Varying a minibinder against a bacterial DUF1428 protein

The target, a bacterial DUF1428 domain-containing protein: MRYMDGFVIPVPDGNKQAYIDMAAKAAPIFIEHGAIRVVETWNDDVPTGKVNDFRTAVIAKEGESVVFSWIEWPSKAVRDEGMAKVMKDERMQPDGDMPFSGERLIYGGFATLVDTGEG

The starting minibinder, 94 residues long: SDEGLTDSERIKKRWKEIRDKLVELFDLAEANKDNPEYKKKLRERFRELLKFAKKNREAGDRYLLVMLLFFYQLYFGDDKELSPNEIYDILDDR

The two are predicted to dock like this:
């Protein structure tokens, strides 16, 4: 049963391309170490919530957009082993300044409850 | 030393130092995962790593935070003495 690592990240609007470049470098490394899929998405139609929403979840500031992204793994066991290998992979070294601060991102592992779809 | 390094080079050097310490700690944790009495020592070493990371937090990035949280959850997910707040404190934006 698939296992997910999920992220919500506030990113300054002006840093969208720098974020894409960073994510594009990292994604193949996760795949090499056993991930099935890495998906990075940028906010397009994100409603404002009365209590909470994707922006408030990460304390997004004026001038920031929100990334919703995830890594799909075949199982938690493969994910745990793969994450350890990614941790040891020197290609994860940053190229320079990060396109956002890490202080407000949220991250976690998620076990699949329902997986309905083709393919 | 940091003499003559650009900001980018300094960030990369600090990132590598933090990552190398985490890798070393991971290998130590795996070698002793069946020894419950080693957990106190593992916790102390992890806290030392977090203190080092806090002093050098400009080298922190999405994946460094993720790796620290992953390590925490793997070995301390049910721990009563160590809280994930200690990890978040290294990246504190308050």
């Amino acid at each position: 049963m698939r296992y997910m690592d999920g992220f919500v990240i506030p990113v300054p609007d002006g840093n969208k391309q720098a974020y894409i470049d960073m994510a594009a470098k990292a994604a193949p490394i996760f795949i090499e170490h056993g991930a099935i899929r890495v998906v990075e998405t940028w906010n397009d139609d994100v409603p404002t919530g009365k209590v909470n929403d994707f922006r408030t979840a990460v304390i997004a500031k004026e001038g920031e957009s929100v990334v919703f992204s995830w890594i799909e793994w075949p199982s938690k066991a493969v994910r745990d082993e793969g994450m350890a290998k990614v941790m040891k992979d020197e290609r994860m070294q940053p190229d320079g300044d990060m396109p956002f601060s890490g202080e407000r991102l949220i991250y976690g592992g998620f076990a699949t409850l329902v997986d309905t779809g083709e393919g | 030393s940091d003499e003559g390094l650009t900001d980018s080079e300094r960030i990369k050097k600090r990132w590598k130092e933090i990552r190398d310490k985490l890798v070393e700690l991971f290998d130590l944790a795996e070698a002793n995962k069946d020894n419950p009495e080693y957990k106190k020592k593992l916790r102390e070493r992890f806290r030392e790593l977090l203190k080092f990371a806090k002093k050098n937090r400009e080298a922190g990035d999405r994946y460094l935070l993720v790796m620290l949280l992953f390590f925490y959850q793997l070995y301390f997910g049910d721990d009563k003495e160590l809280s994930p707040n200690e990890i978040y404190d290294i990246l504190d934006d308050r």

The site was a largely hydrophobic surface with charged edges. The binder's first helix lay along target Met87, Lys88, Glu90 and the stretch from Met92 to Asp95. Its third helix reached target strand residues Phe7, Ile9 and Tyr107, along with helical residues including Met22, Phe30 and Met83.

All structures here were modelled, and every effect on binding came from a computed interface score rather than an experiment. Each variant was built on and compared with the reference, the best design up to that point, initially the starting sequence.

1. Lys16Tyr/Asp27Asn/Leu74Phe was strongly disfavored by the calculation. In the reference, binder Lys16 and Asp27 formed salt bridges from the first helix to target Glu90 and Lys88, while Leu74 only grazed target Asp80. Removing both charges may have been costly, but the variant could not be placed reliably, leaving its contacts unknown.

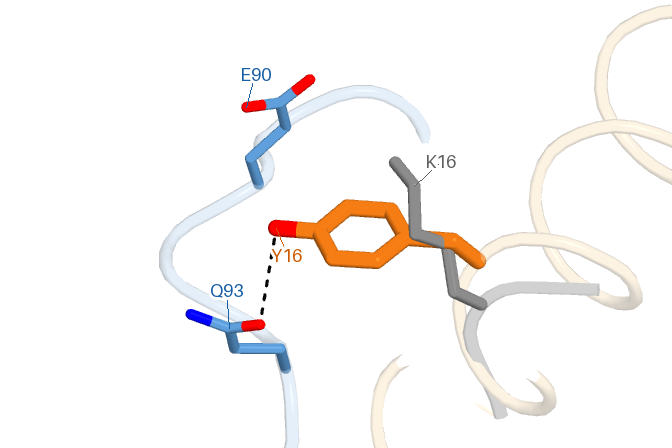
Lys16Tyr near target Glu90 and Gln93, with the old side chain gray, the new one orange and target residues blue. The close-ups each come from a single predicted structure, whose polar contacts are dashed; some don't hold up in repeat predictions, and the text doesn't count them.

2. Lys12Glu/Phe26Ile scored about level with the reference and was not kept. Binder position 12 lost its packing against target Gln93 and Asp95, while Ile26 still touched target Ala84 and Met87 and added Lys88. The binder shifted and lost both salt bridges to target Glu90, perhaps offset by new contacts from binder Tyr63 and Glu30.

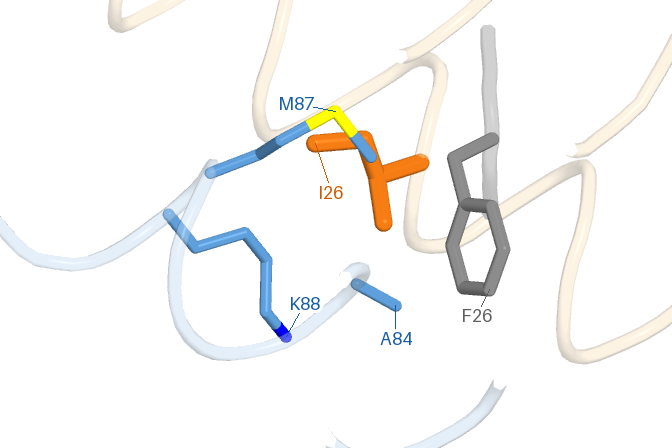
Phe26Ile beside target Ala84, Met87 and Lys88.

3. Asp27Ile/Leu69Arg/Leu74Asp was far inferior by the score. It removed the salt bridge to target Lys88, put a charge where leucine had rested on target Tyr107, and introduced an acid near target Asp80. Any of these could have hurt, and no dependable model of the complex emerged.

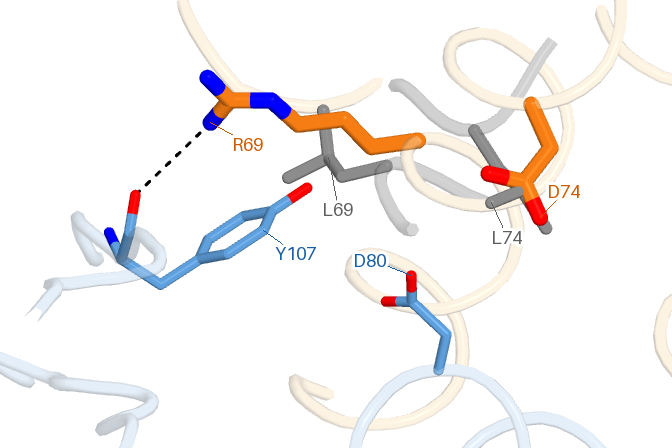
Leu69Arg and Leu74Asp with target Asp80 and Tyr107.

4. Asp7Lys was favored by the calculation and became the reference. The aspartate, early in the binder's first helix, had no stable partner, whereas lysine formed a salt bridge with target Asp97. A positive charge plausibly suited this acidic loop better. Elsewhere, binder Leu91 gained packing against target Met98 and Gly102.

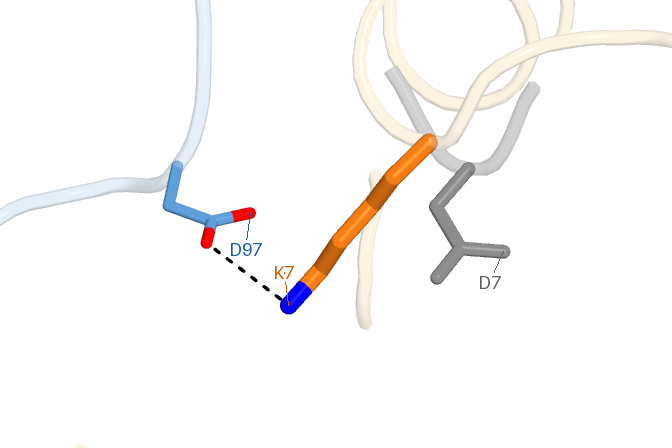
Asp7Lys with target Asp97.

5. Arg62Met/Arg94Asp was inferior by the score. Binder Arg62, on the third helix, had lain against target Phe7, Ile9 and Phe100, hydrogen-bonded to Tyr19 and Ser69, and paired with Glu40. Methionine here touched only target Gly102, and the binder's last residue let go of target Met98. Either loss could have contributed.

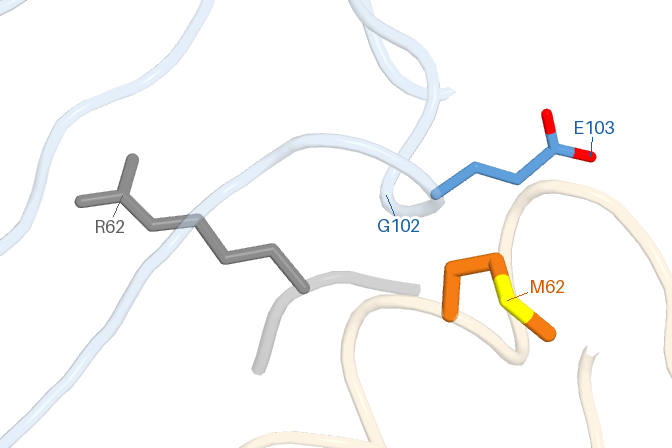
Arg62Met near target Gly102 and Glu103, with the old binder laid onto the new pose.

6. Arg19Tyr/Arg57His/Met67Tyr was heavily disfavored by the calculation. Both new tyrosines hydrogen-bonded to the target backbone, but position 19 lost its salt bridge to target Glu90, and position 57 still had no lasting contact. The binder moved, perhaps to accommodate the rings, and lost contacts to target Asp95 and Asp97.

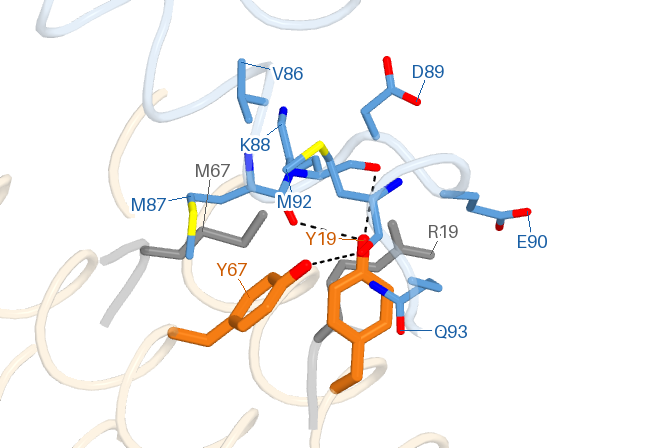
Arg19Tyr and Met67Tyr with target residues including Met87, Lys88, Glu90 and Met92.

7. Lys12Phe/Arg19Thr/Phe70Gln proved far inferior by the score. The original side chains had engaged three parts of the target: Gln93 and Asp95, then Glu90, then Asp80 and Met83, respectively. With no trustworthy placement for the variant, the cost could not be traced to any one mutation.

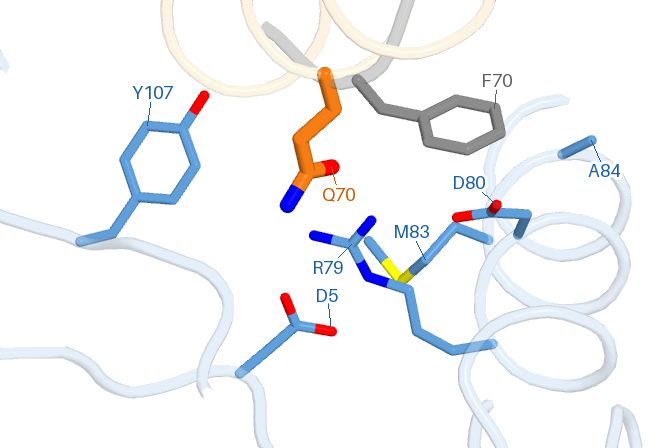
Phe70Gln among target residues including Arg79, Asp80, Met83 and Tyr107.

8. Trp15Thr/Arg19Val/Arg62Phe was disfavored by the calculation. The smaller Thr15 no longer reached target Met92, and Val19 could not pair with target Glu90. Binder Phe62 found hydrophobic partners in target Phe7, Met98, Phe100 and Leu105, but lacked arginine's polar bonds. The losses may have added up across both helices.

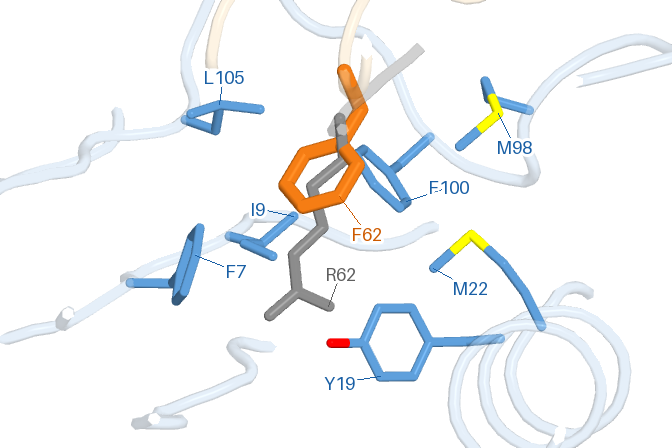
Arg62Phe among target residues including Phe7, Met98, Phe100 and Leu105.

9. Leu91Tyr left the score essentially unchanged, so the reference stood. On the binder's fourth helix, tyrosine kept leucine's contact with target Gly102 but not with Met98. Other contacts came and went, apparently to no net effect.

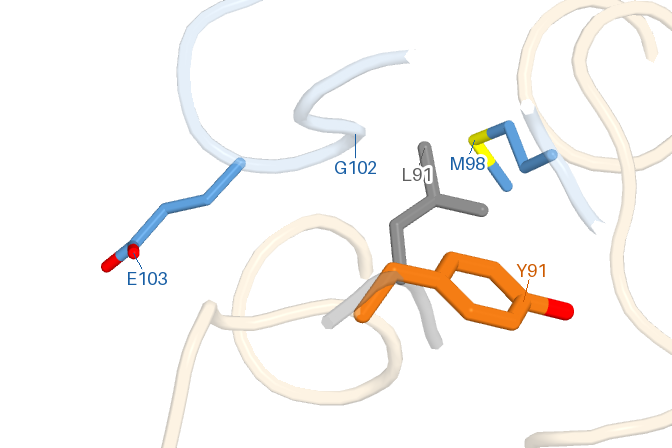
Leu91Tyr beside target Met98, Gly102 and Glu103.

10. Leu22Ile was sharply disfavored by the calculation. Leucine had rested against target Met87, whereas isoleucine made no consistent contact. Binder Val23 also left Met87, and binder Arg62 lost target Phe7 and Glu40. Isoleucine branches closer to the backbone, and that small difference in shape may have disturbed packing well beyond the first helix.

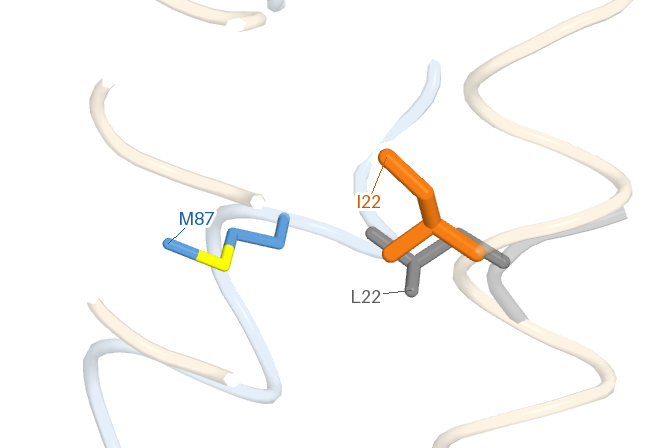
Leu22Ile with target Met87.

11. Gly60Val/Met67Leu was superior by the score, and both mutations were carried forward. Binder loop position 60 only brushed target Met98, before and after. Leu67 touched target Met87, where methionine had also reached Val86 and Met92. These contacts did not explain the gain, although both replacements were less flexible residues and may have steadied the binder.

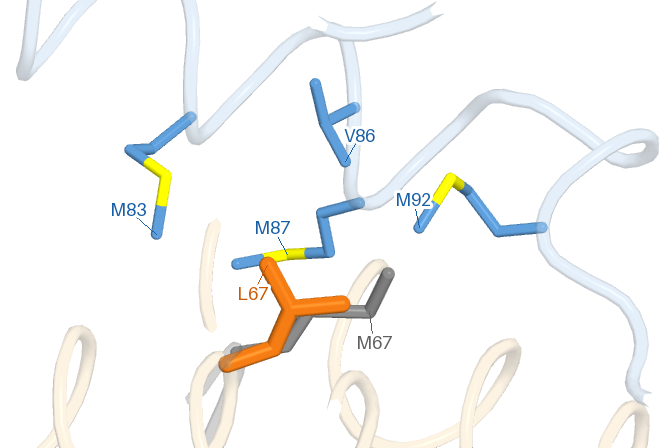
Met67Leu with target Met83, Val86, Met87 and Met92.

12. Arg62Met/Leu91Tyr/Arg94Asp was favored by the calculation and became the new reference. Binder Met62 gave up arginine's polar bonds but nestled among target Phe7, Ile9, Met22, Phe100 and Leu105, a natural setting for a nonpolar chain. Tyr91 kept the contacts with target Gly102 and Glu103, and position 94 had no stable partner either way. Two of these mutations had fared poorly in variant 5, suggesting that their value depended on Tyr91, the newly inherited Val60 and Leu67, or some combination.

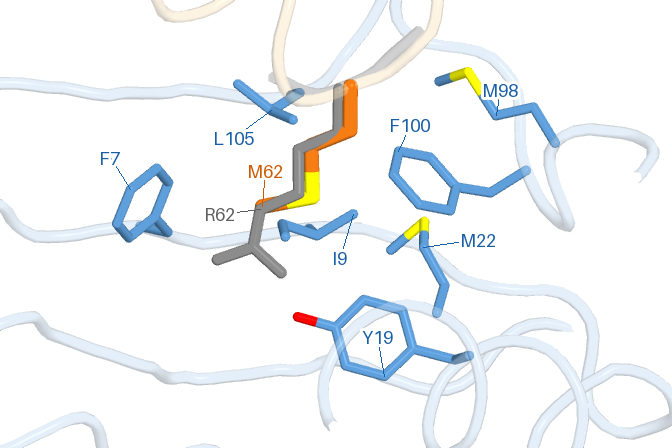
Arg62Met among target residues including Phe7, Ile9, Met22, Phe100 and Leu105.

13. Arg19Trp was inferior by the score. Tryptophan preserved the hydrogen bond to the backbone of target Met87 and lay against Lys88 and Glu90, but could not form a salt bridge. Binder Lys16 lost its own bridge to Glu90 too. Extra packing apparently did not make up for the charge pairing.

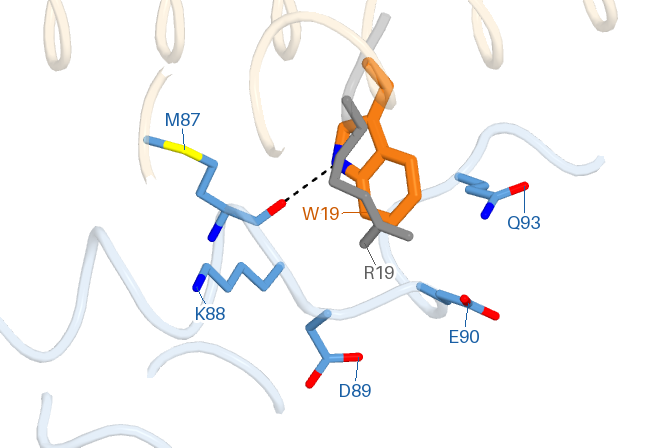
Arg19Trp near target residues including Met87, Lys88 and Glu90.

14. Trp15Gln was disfavored by the calculation. The broad tryptophan ring had spanned target Met92, Gln93 and Pro94, while glutamine reached only Pro94. This stretch seemed to prefer a large nonpolar face, consistent with the reduced contact of threonine in variant 8.

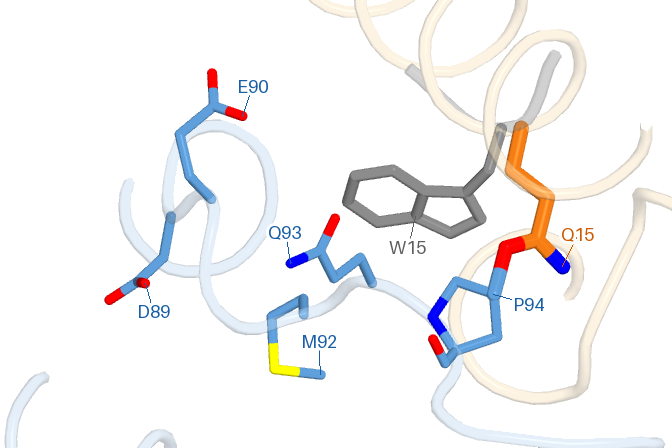
Trp15Gln near target residues including Met92, Gln93 and Pro94.

15. Leu22Ile/Asp61Tyr came out inferior by the score. Binder loop position 61 extended its packing from target Pro94 to Met22 and Met98 as well. Ile22 did touch target Met87 this time, but binder Arg19 and Phe70 lost their contacts with it. Variant 10 made isoleucine the likelier cause, though the tyrosine was not tested alone.

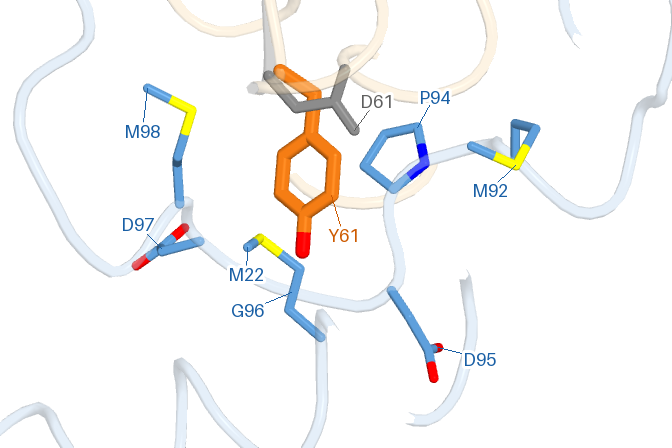
Asp61Tyr among target residues including Met22, Pro94 and Met98.

16. Asp61Arg was neither favored nor disfavored by the calculation and was not retained. Arginine stayed on target Pro94, added Asp97 and Met98, and hydrogen-bonded to the Gly96 backbone. The cost of ordering a long side chain against a loop may have cancelled any benefit.

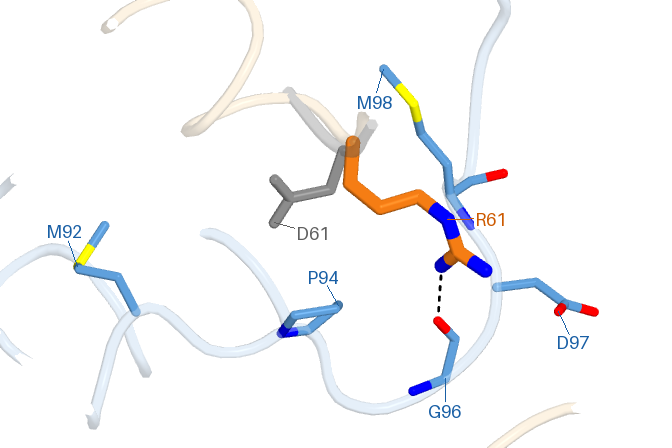
Asp61Arg with target Met92, Pro94, Gly96, Asp97 and Met98.

17. Asp61Ile/Phe70Arg/Leu74Tyr was inferior by the score. Binder positions 61 and 74 kept their modest contacts. Arg70 gained a salt bridge to target Asp80, but sat near the like charge of target Arg79 and lacked phenylalanine's packing against Met87. That exchange may have hurt, as may the lost bridge between binder Asp27 and target Lys88.

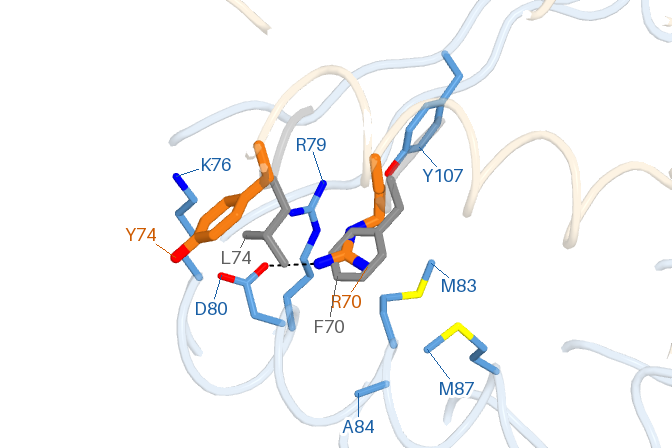
Phe70Arg and Leu74Tyr with target residues including Arg79, Asp80, Met83 and Met87.

18. Leu74Lys made no appreciable difference to the score, and the reference remained. Where leucine had skimmed target Asp80, lysine formed a salt bridge with it. Ion pairs at the rim of an interface compete with water, which could explain the lack of gain.

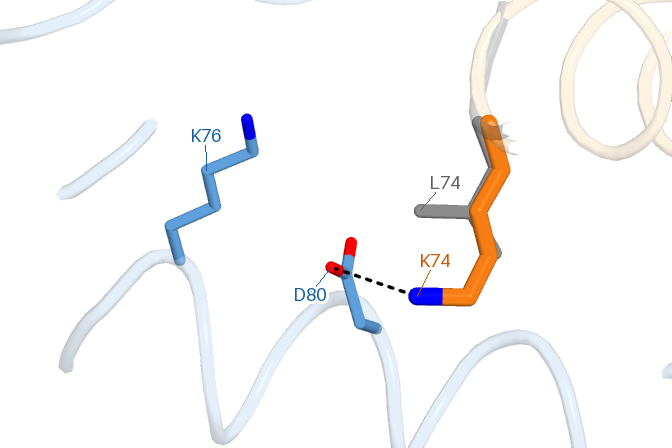
Leu74Lys beside target Lys76 and Asp80.

19. Arg19Leu/Tyr91His was strongly disfavored by the calculation. Leu19 made neither the hydrogen bond to target Met87 nor the salt bridge to Glu90, and binder Lys16 also parted from Glu90. His91 kept target Glu103 but lost Gly102. Earlier results pointed toward the missing arginine, although histidine may have shared the cost.

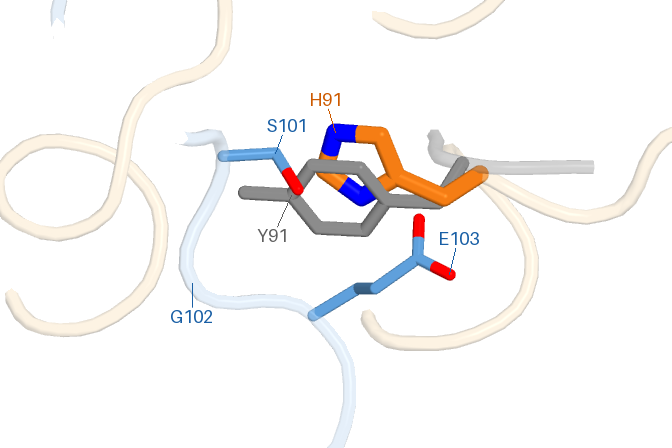
Tyr91His with target Ser101, Gly102 and Glu103.

The best design overall was variant 12, which carried Asp7Lys/Gly60Val/Arg62Met/Met67Leu/Leu91Tyr/Arg94Asp and was far superior to the start by the score.

Its sequence: SDEGLTKSERIKKRWKEIRDKLVELFDLAEANKDNPEYKKKLRERFRELLKFAKKNREAVDMYLLVLLLFFYQLYFGDDKELSPNEIYDIYDDD

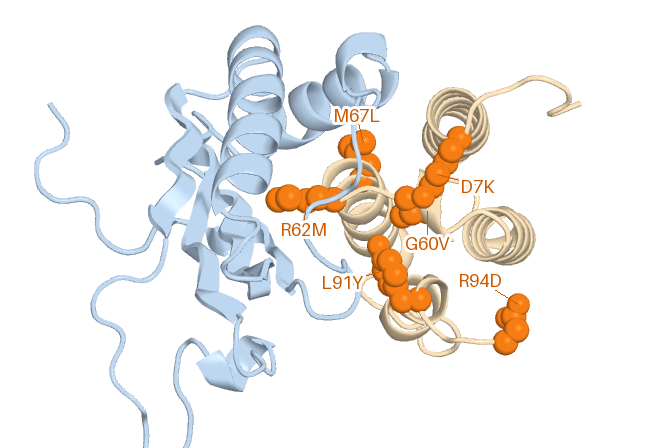
The final complex, with the target pale blue, the binder pale orange and side chains that differ from the start as orange spheres.

On the binder's first helix, the predictions favored a large aromatic at position 15 against target Met92 to Pro94, and leucine at 22 against target Met87. They also favored arginine at 19, which could both hydrogen-bond to the target backbone and join Lys16 in pairing with target Glu90. Every variant replacing it scored lower, although only tryptophan was tested alone, and variant 2 tolerated losing the bridges. Binder Asp27 paired with target Lys88. Lysine was preferred to aspartate at 7, though its bridge to target Asp97 was not among the final contacts.

On the third helix, the preferred design offered a mostly nonpolar face: Met62 in the pocket around target Phe7 and Phe100, Tyr63 against target Met22 and Phe30, Val66 and Leu69 on target Tyr107, and Leu67 and Phe70 at target Met87. Methionine at 62 was favored only alongside the other retained mutations.

The predictions argued against shrinking binder position 15, putting isoleucine at 22 or removing the charge at 19. More tentatively, since several mutations came together, they argued against arginine at 69 or 70 and against uncharged residues at 16 or 27. Extra polar contacts from positions 61 and 74 did not by themselves improve predicted binding.